Engineer: The target is a nucleotide excision repair protein from Pseudomonas otitidis, possibly just one domain: MAPDIPQDEDERWEWVKYQLRTRGHSLAEVARRLGVSSAAVKNAKRQPYPRVERAIAALLELAPAQLWPERRHPTLGTTGPSTASNVRTTVASDEED

The starting design is an 80-residue minibinder: SIEEAERKLSLLIELEEEFMRVVRRVAREPEIDYKRFARELERLLARYPEVRSEYAELIEEIRKYEGSPSELLVWVIYQL

Here is the predicted structure of the unmutated complex.
């Protein structure tokens, strides 16, 4: 069933790193696979980053909501704009419009 | 298993690349048909059954959206 995942932000991140390592993975691997910097991956520790969350969760064979149940991603029109500055939206700002 | 986890991550990455191609094409259009956009994404996700459930809410938000294209596209890209 669901594992006992630490609720504290710092403890949870250390738990994630440990679980990845015991399965032969790492955050460096996540960065490499997604084509982003290690610093970008570490942003998921403190703020929502759906792409990184999905990648980590997949490697741990969990759903992202199991790791970060408090991170409800806002829907359009229910809350203010997204505050995640480290997501792909910065790259896509070059798109034509 | 470890192999299944790695395959799922590979599927997520592959899907994301295709998803972004659709988004970039739609972003260049002067007007966006949101229902058609949602249908194109549904057809794409049908090829990735192992991970498609993670995007179901995103698809529904696109289908029902009636606001500005720029606001939607920023939000969609945030999810990817």
């Amino acid at each position: 069933m669901a594992p006992d995942i630490p609720q504290d932000e710092d403890e949870r991140w250390e738990w994630v790193k440990y679980q990845l390592r015991t399965r032969g993975h790492s955050l460096a691997e996540v960065a490499r696979r997604l084509g982003v910097s290690s610093a970008a991956v570490k942003n998921a520790k403190r703020q929502p980053y759906p792409r990184v969350e999905r990648a980590i969760a997949a490697l741990l064979e969990l759903a992202p909501a199991q790791l970060w149940p408090e991170r409800r991603h806002p829907t359009l029109g229910t809350t203010g704009p997204s505050t995640a500055s480290n997501v792909r939206t910065t790259v896509a700002s070059d798109e034509e419009d | 298993s470890i192999e299944e986890a790695e395959r799922k991550l590979s599927l997520l990455i592959e899907l994301e690349e295709e998803f972004m191609r659709v988004v970039r094409r739609v972003a260049r259009e002067p007007e966006i048909d949101y229902k058609r956009f949602a249908r194109e994404l549904e057809r794409l996700l049908a090829r990735y059954p192992e991970v498609r459930s993670e995007y179901a809410e995103l698809i529904e938000e696109i289908r029902k959206y009636e606001g500005s294209p720029s606001e939607l596209l920023v939000w969609v890209i945030y999810q990817l």

How does it sit?

Analyst: Its first helix lies along the target, with binder Ala5, Leu9 and Ile13 against a patch formed by target Arg33, Leu34, Ala55 and Leu59. Binder Glu16 pairs with target Arg51, and binder Tyr55 meets target Arg54. In the fourth helix, binder Trp75 and Tyr78 rest against the target's Pro74 loop and Pro50, respectively. All the structures and binding outcomes here come from computation rather than measurement.

Engineer: Each mutant is compared with the incumbent, the best design so far. Binder Val74, in the fourth helix, has no lasting target contact. How would binding shift with V74T?

Analyst: It would probably not shift, so the starting design stays. Threonine is similar in size and makes no lasting contact either.

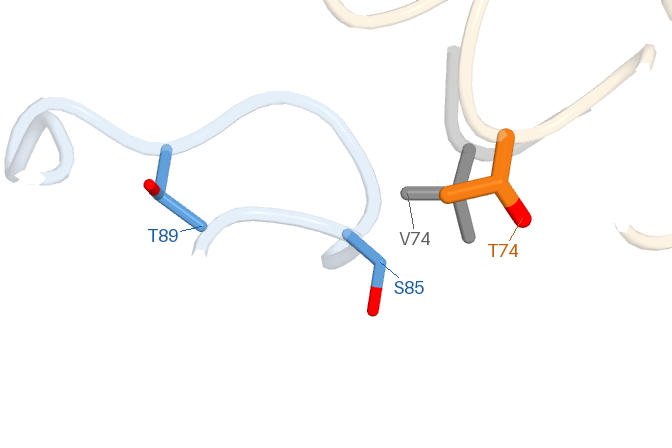
V74T near target Ser85 and Thr89, with the old side chain gray, the new one orange and target residues blue. In every panel, a dashed line is a polar contact in that particular model; the discussion ignores those that don't recur across predictions.

Engineer: Take I2V, L9Y, E54D and Y65W together. Binder Ile2 touches target Arg23, Leu9 sits in the central patch, Glu54 grazes target Arg54 and Pro64, and Tyr65 meets target Leu76. Does this mutant hold on more tightly?

Analyst: Seemingly not; its predicted grip loosens sharply, and no reliable pose emerges. Tyrosine may crowd the patch, but any of the four could contribute.

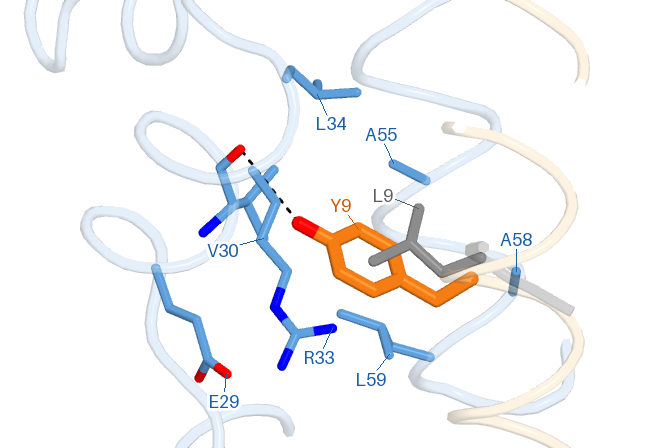
L9Y with target Arg33, Leu34, Ala55 and Leu59.

Engineer: Binder Ser70, in the fourth helix, has no stable target partner. Assess whether S70H gains or loses affinity.

Analyst: Likely neither; predicted affinity holds and the incumbent stays. Histidine finds no partner either, although binder Glu6 gains a salt bridge to target Arg33.

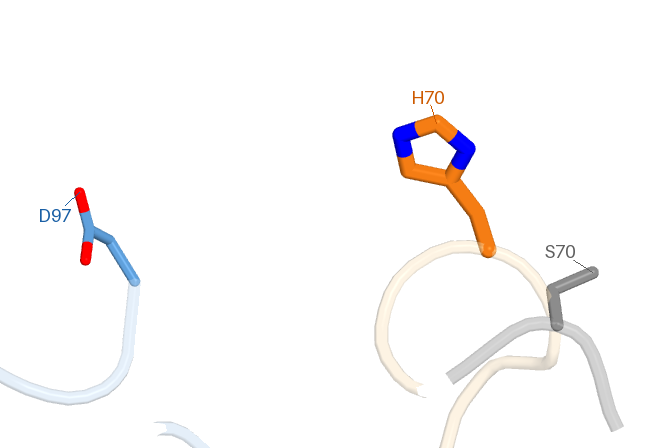
S70H near target Asp97.

Engineer: Binder Tyr55, in the third helix, lies against target Arg54 and hydrogen-bonds to it. Characterise the effect of Y55H.

Analyst: Favourable: predicted binding improves, making this the incumbent. Histidine keeps the packing without the hydrogen bond, and the pose shifts. Binder Leu9 replaces Lys8 against target Ala58, binder Tyr78 reaches target Pro74, and binder Glu16 loses target Arg51. Perhaps a ring without tyrosine's hydroxyl lets the binder settle better.

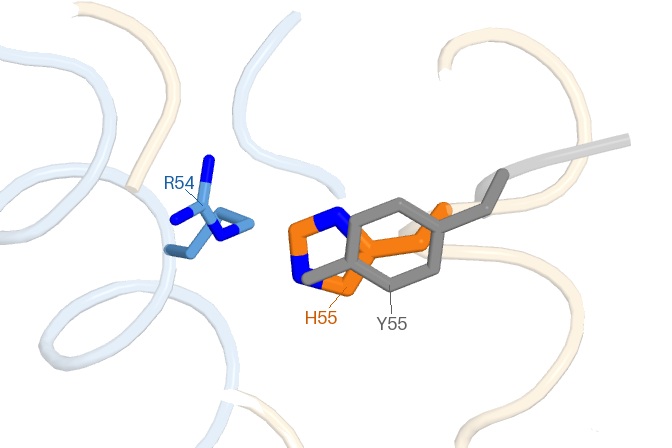
Y55H beside target Arg54.

Engineer: Binder Ala5 nestles against target Leu59 and Glu61. Is weaker binding expected with A5L?

Analyst: Yes, far weaker binding is predicted, with no dependable pose. The helix probably lies too close to the target here to accommodate leucine.

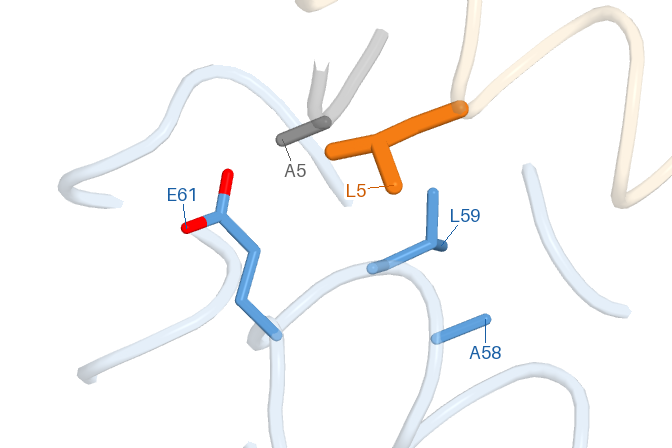
A5L with target Ala58, Leu59 and Glu61.

Engineer: Consider E6L, L9V, S10R and E29W. Binder Glu6 touches target His25, Leu9 fills the patch, Ser10 hydrogen-bonds to target Arg33, and the binder's Glu29 is in a loop without steady contacts. If built, would this mutant beat the incumbent?

Analyst: Probably not; it is predicted to fall far short, with no convincing pose. Valine may underfill the patch, and the new arginine may repel target Arg33, but neither effect is isolated.

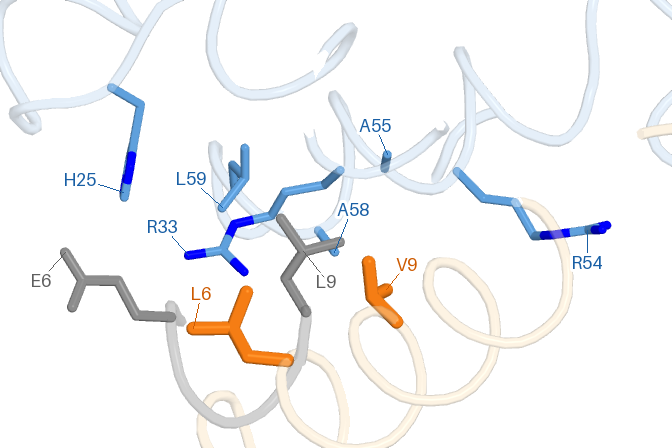
L9V and E6L with target His25, Arg33, Ala55 and Leu59.

Engineer: How would binding shift with E6R alone, replacing that glutamate against target His25?

Analyst: It would probably not shift, so the incumbent stands. Arginine still lies against His25 and forms a salt bridge with target Glu29, but approaches the positive target Arg33. Attraction and repulsion may cancel. Binder Leu9 also loses target Ala58.

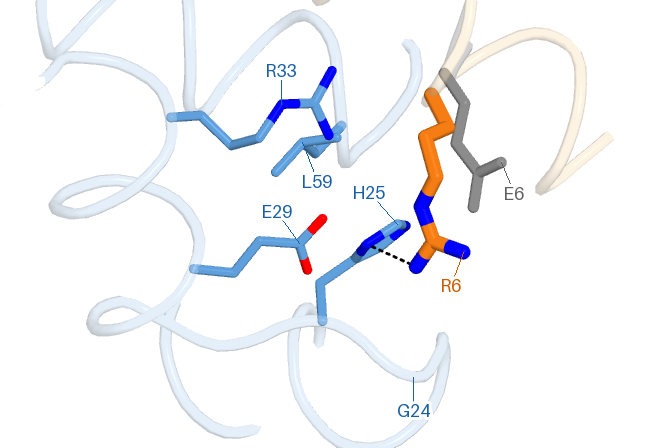
E6R with target His25, Glu29 and Arg33.

Engineer: Binder Pro30 is in a loop and makes no persistent target contact. Does the P30V mutant hold on more tightly?

Analyst: Seemingly not; its modelled grip is far looser, and its placement is uncertain. Contacts don't explain this. Proline restricts the backbone and may keep the loop in shape.

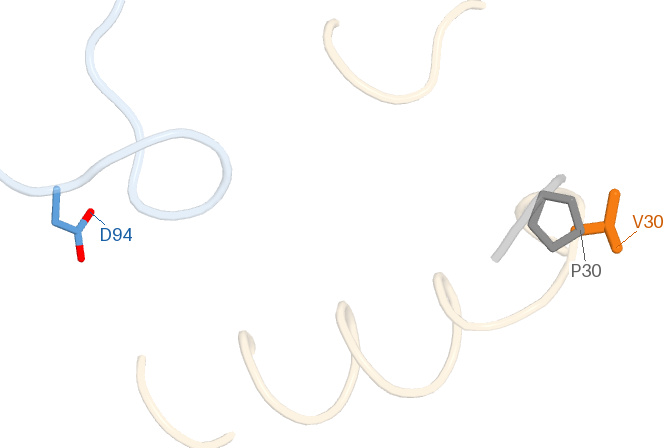
P30V near target Asp94.

Engineer: Binder Tyr78 rests on target Pro50 and Pro74. Assess whether Y78E gains or loses affinity.

Analyst: It is predicted to lose a great deal. Glutamate only brushes Pro50, and the pose moves. Binder Glu16 regains target Arg51, while binder Ile2 leaves target Arg23. Aromatic rings stack well on prolines, and a charged carboxylate is probably a poor substitute.

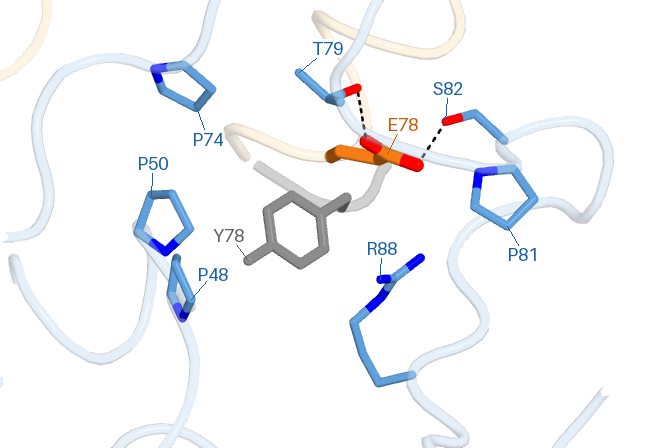
Y78E with target Pro48, Pro50 and Pro74.

Engineer: Binder Leu9 touches target Arg33, Ala55, Ala58 and Leu59. Characterise the effect of L9W.

Analyst: Strongly unfavourable: predicted binding suffers, and no trustworthy pose remains. Tryptophan is probably too bulky. The mutants carrying tyrosine or valine here also fare badly, consistent with a site that fits leucine closely, though both include other mutations.

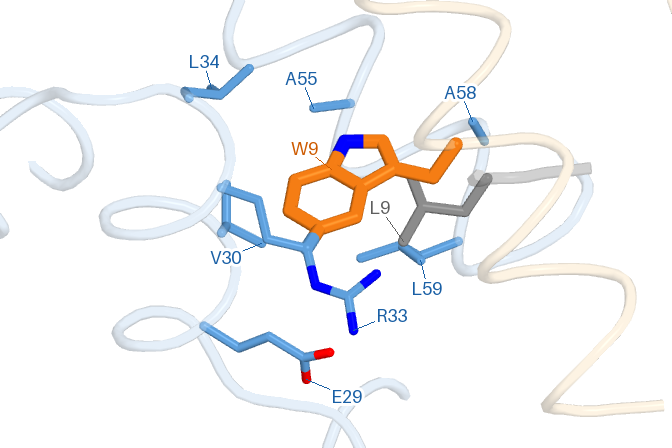
L9W with target Arg33, Ala55, Ala58 and Leu59.

Engineer: Now E16L, P30A, K64R and W75F. Binder Glu16 currently pairs with target Arg54, while Pro30 and Lys64 lack steady contacts. Binder Trp75 lies on target Pro74, Thr75 and Leu76 and hydrogen-bonds to Pro74's backbone. Would this mutant be expected to bind less well than the incumbent?

Analyst: Yes, much weaker binding is predicted, without a reliable pose. Leucine cannot form the salt bridge, phenylalanine lacks tryptophan's hydrogen-bond donor, and the loop loses its proline. Their individual costs are unknown.

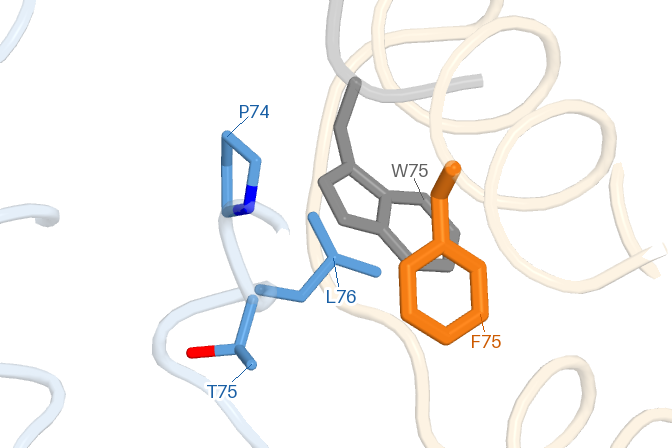
W75F, overlaid on the earlier design's pose, with target Pro74, Thr75 and Leu76.

Engineer: Binder Glu71, in the fourth helix, skims target Leu76. Would an E71Q mutant beat the incumbent?

Analyst: Probably not; they are predicted to be even, so the incumbent stays. Glutamine skims Leu76 too, suggesting the charge matters little. Binder Lys8 takes over from Leu9 at target Ala58.

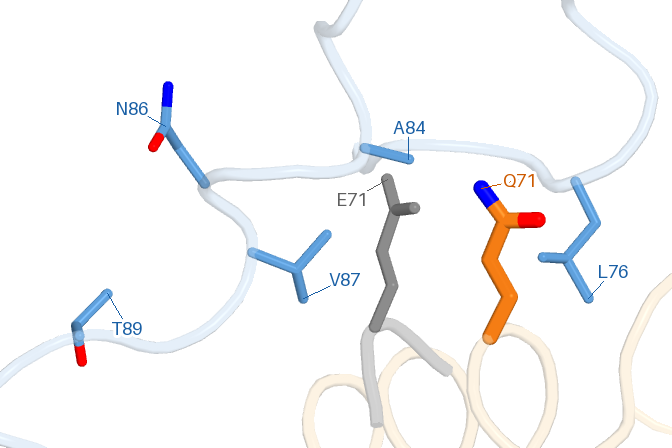
E71Q with target Leu76, Val87 and Thr89.

Engineer: The binder's own Glu61, in the third helix, also just reaches target Leu76. How would binding shift with E61Q?

Analyst: It would probably not shift, and the mutation is left behind. Glutamine touches target Thr75 and hydrogen-bonds to Leu76's backbone, while binder Leu9 loses target Ala58. The new bond may merely replace one with water.

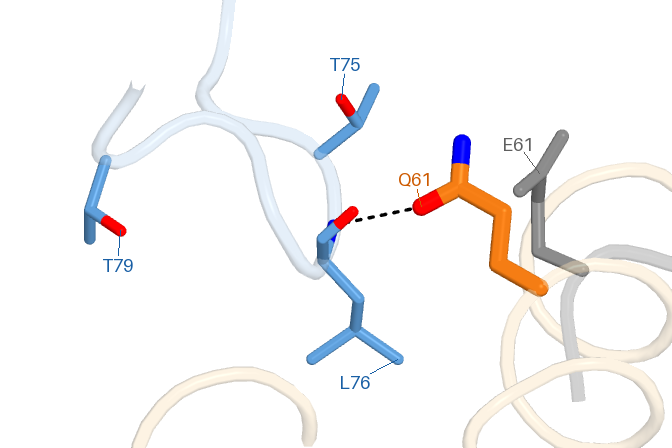
E61Q with target Thr75, Leu76 and Thr79.

Engineer: Take E6D, E29R, K64I and E66D. Of these binder residues, only Glu6 has a steady contact, with target His25. Does this mutant hold on more tightly?

Analyst: Seemingly not; its predicted grip loosens. Asp6 leaves His25 and pairs with target Arg33, but sits near the negative target Glu29. The other three still lack contacts. The pose shifts, and despite new contacts with target Arg51, Val87 and Val91, those with Arg23 and Ala58 disappear, as does binder His55's packing on target Arg54. No single mutation can be blamed.

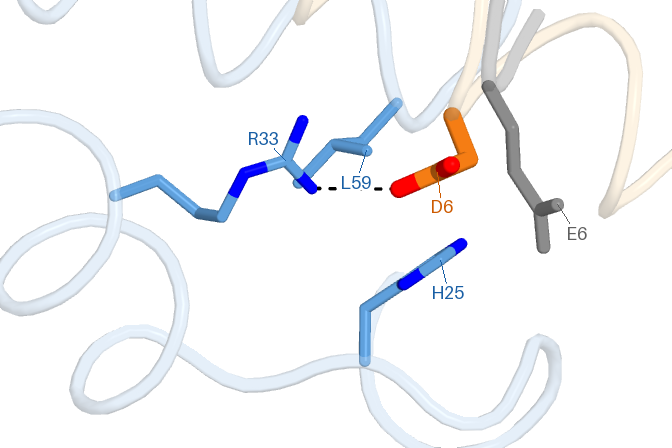
E6D with target His25, Arg33 and Leu59.

Engineer: Binder Leu80, the terminal residue, hydrogen-bonds through backbone to target Arg51. Assess whether L80F gains or loses affinity.

Analyst: A large loss is predicted. The bond survives, binder Glu61 settles on target Leu76, and binder Leu9 loses target Ala58. These small changes don't explain the drop; the ring may disturb the binder's own packing.

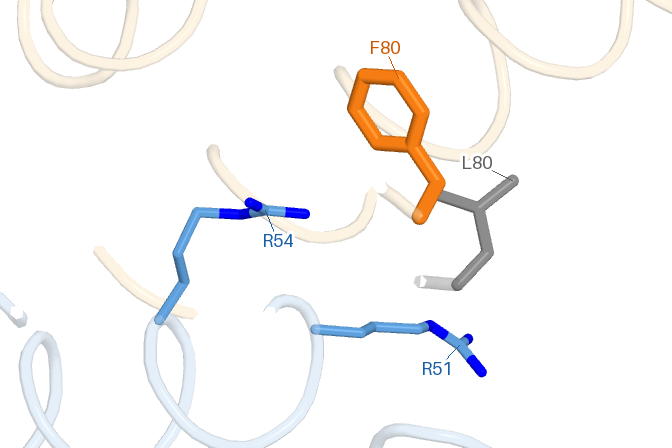
L80F with target Arg51 and Arg54.

Engineer: Binder Glu66 is a loop residue without a lasting target contact. Characterise the effect of E66M.

Analyst: Very unfavourable: predicted binding suffers badly. Methionine finds no partner either. Binder Glu54 gains packing on target Arg54 and binder Leu9 loses target Ala58, which leaves the size of the loss unexplained.

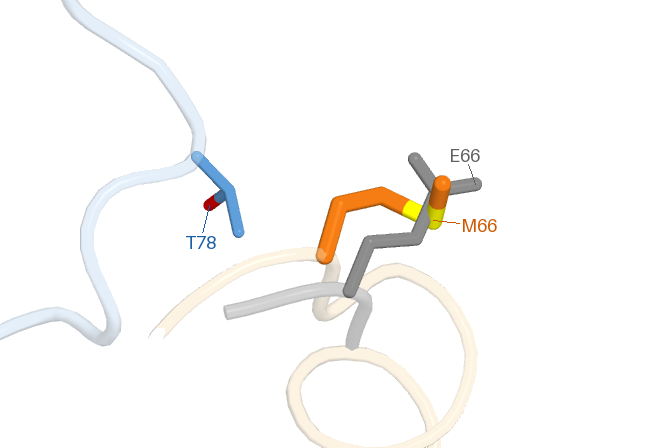
E66M near target Thr78.

Engineer: Return to binder Pro30, with no steady contact of its own. Is weaker binding expected with P30R?

Analyst: Yes, weaker binding is predicted, though the drop is less severe than with valine. Arginine makes no steady contact, yet the pose shifts. Binder His55 and Gln79 lose target Arg54, while binder Ile77 reaches it and target Pro50. Again, proline may be supporting the binder's shape.

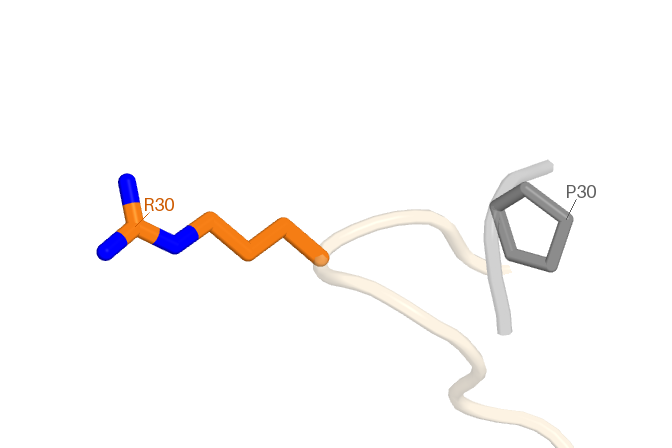
P30R, with the old binder overlaid on the new pose and no target residue close enough to draw.

Engineer: Consider E54D, H55F, K64R and Q79I. Binder Glu54 grazes target Arg54 and Pro64, His55 packs against that arginine, Gln79 makes a backbone hydrogen bond to it, and Lys64 has no steady partner. Would this mutant beat the incumbent?

Analyst: Most likely, yes; it is predicted to bind better and becomes the incumbent. Binder Asp54 and Phe55 both lie against target Arg54, Ile79 keeps the backbone bond, and Arg64 remains unengaged. The pose shifts, restoring binder Glu16's bridge to target Arg51 and Lys8's contact with target Ala58, while Ile2 loses target Arg23 and Leu9 loses Ala58. An acid and an aromatic ring plausibly suit target Arg54, but the credit belongs to the set.

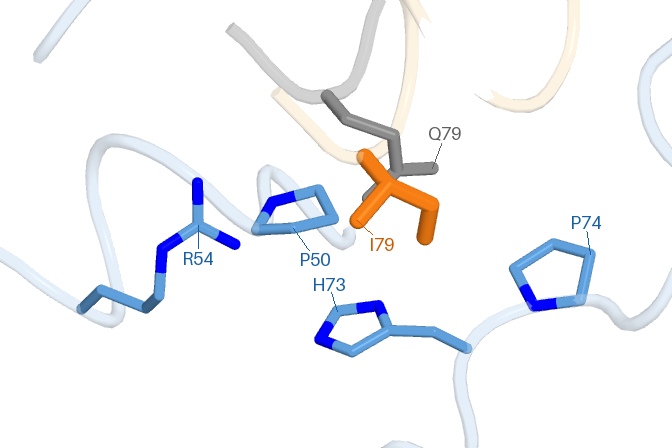
Q79I with target Pro50, Arg54, His73 and Pro74.

Engineer: Take K8R, P30K, L41I and I79Y. Binder Lys8 touches target Ala58, Ile79 has that backbone bond, and Pro30 and the second helix's Leu41 lack steady contacts. How would binding shift?

Analyst: It would likely weaken, so the incumbent stays. Binder Arg8 keeps Ala58, Tyr79 keeps the bond and adds target Pro50, and Lys30 and Ile41 engage nothing steadily. Losing the proline is a plausible cause, though it isn't isolated.

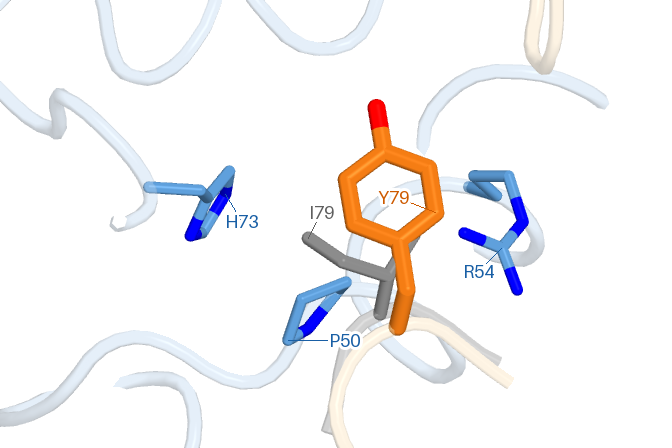
I79Y with target Pro50, Arg54 and His73.

Engineer: Which design is best overall?

Analyst: The one carrying E54D, Y55F, K64R and Q79I relative to the start: SIEEAERKLSLLIELEEEFMRVVRRVAREPEIDYKRFARELERLLARYPEVRSDFAELIEEIRRYEGSPSELLVWVIYIL

It is predicted to bind far better than the starting design, with a confidently modelled interface.

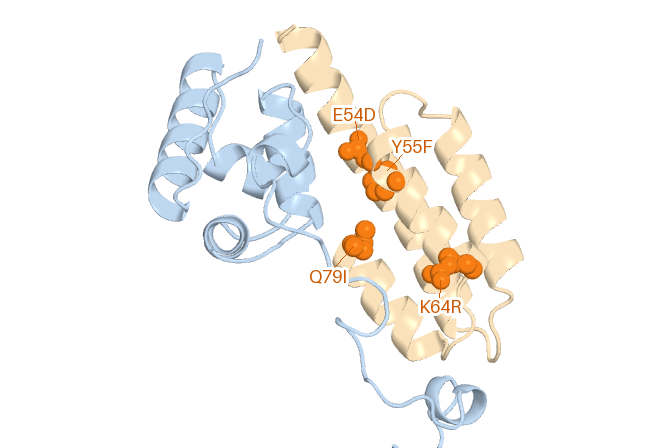
The final complex, with the target pale blue, the binder pale orange and side chains that differ from the start as orange spheres.

Engineer: What does this target want from a binder?

Analyst: The predictions favour a close-fitting first helix, with small Ala5 and medium-sized, nonpolar Leu9 against the target's Leu59 patch. Binder Ile13 and Ser10 engage target Arg33, though neither is varied alone.

Around target Arg51 and Arg54, the favoured design offers acidic Glu16 and Asp54, a ring without a hydroxyl at binder position 55, and a backbone hydrogen bond from position 79. Aromatic binder Tyr78 covers target Pro50 and Pro74, with binder Trp75 and Tyr65 against target Leu76.

The predictions argue against added bulk at binder positions 5 and 9, glutamate at 78, phenylalanine at 80 and methionine at 66. They also favour keeping binder Pro30, although it makes no steady contact with the target.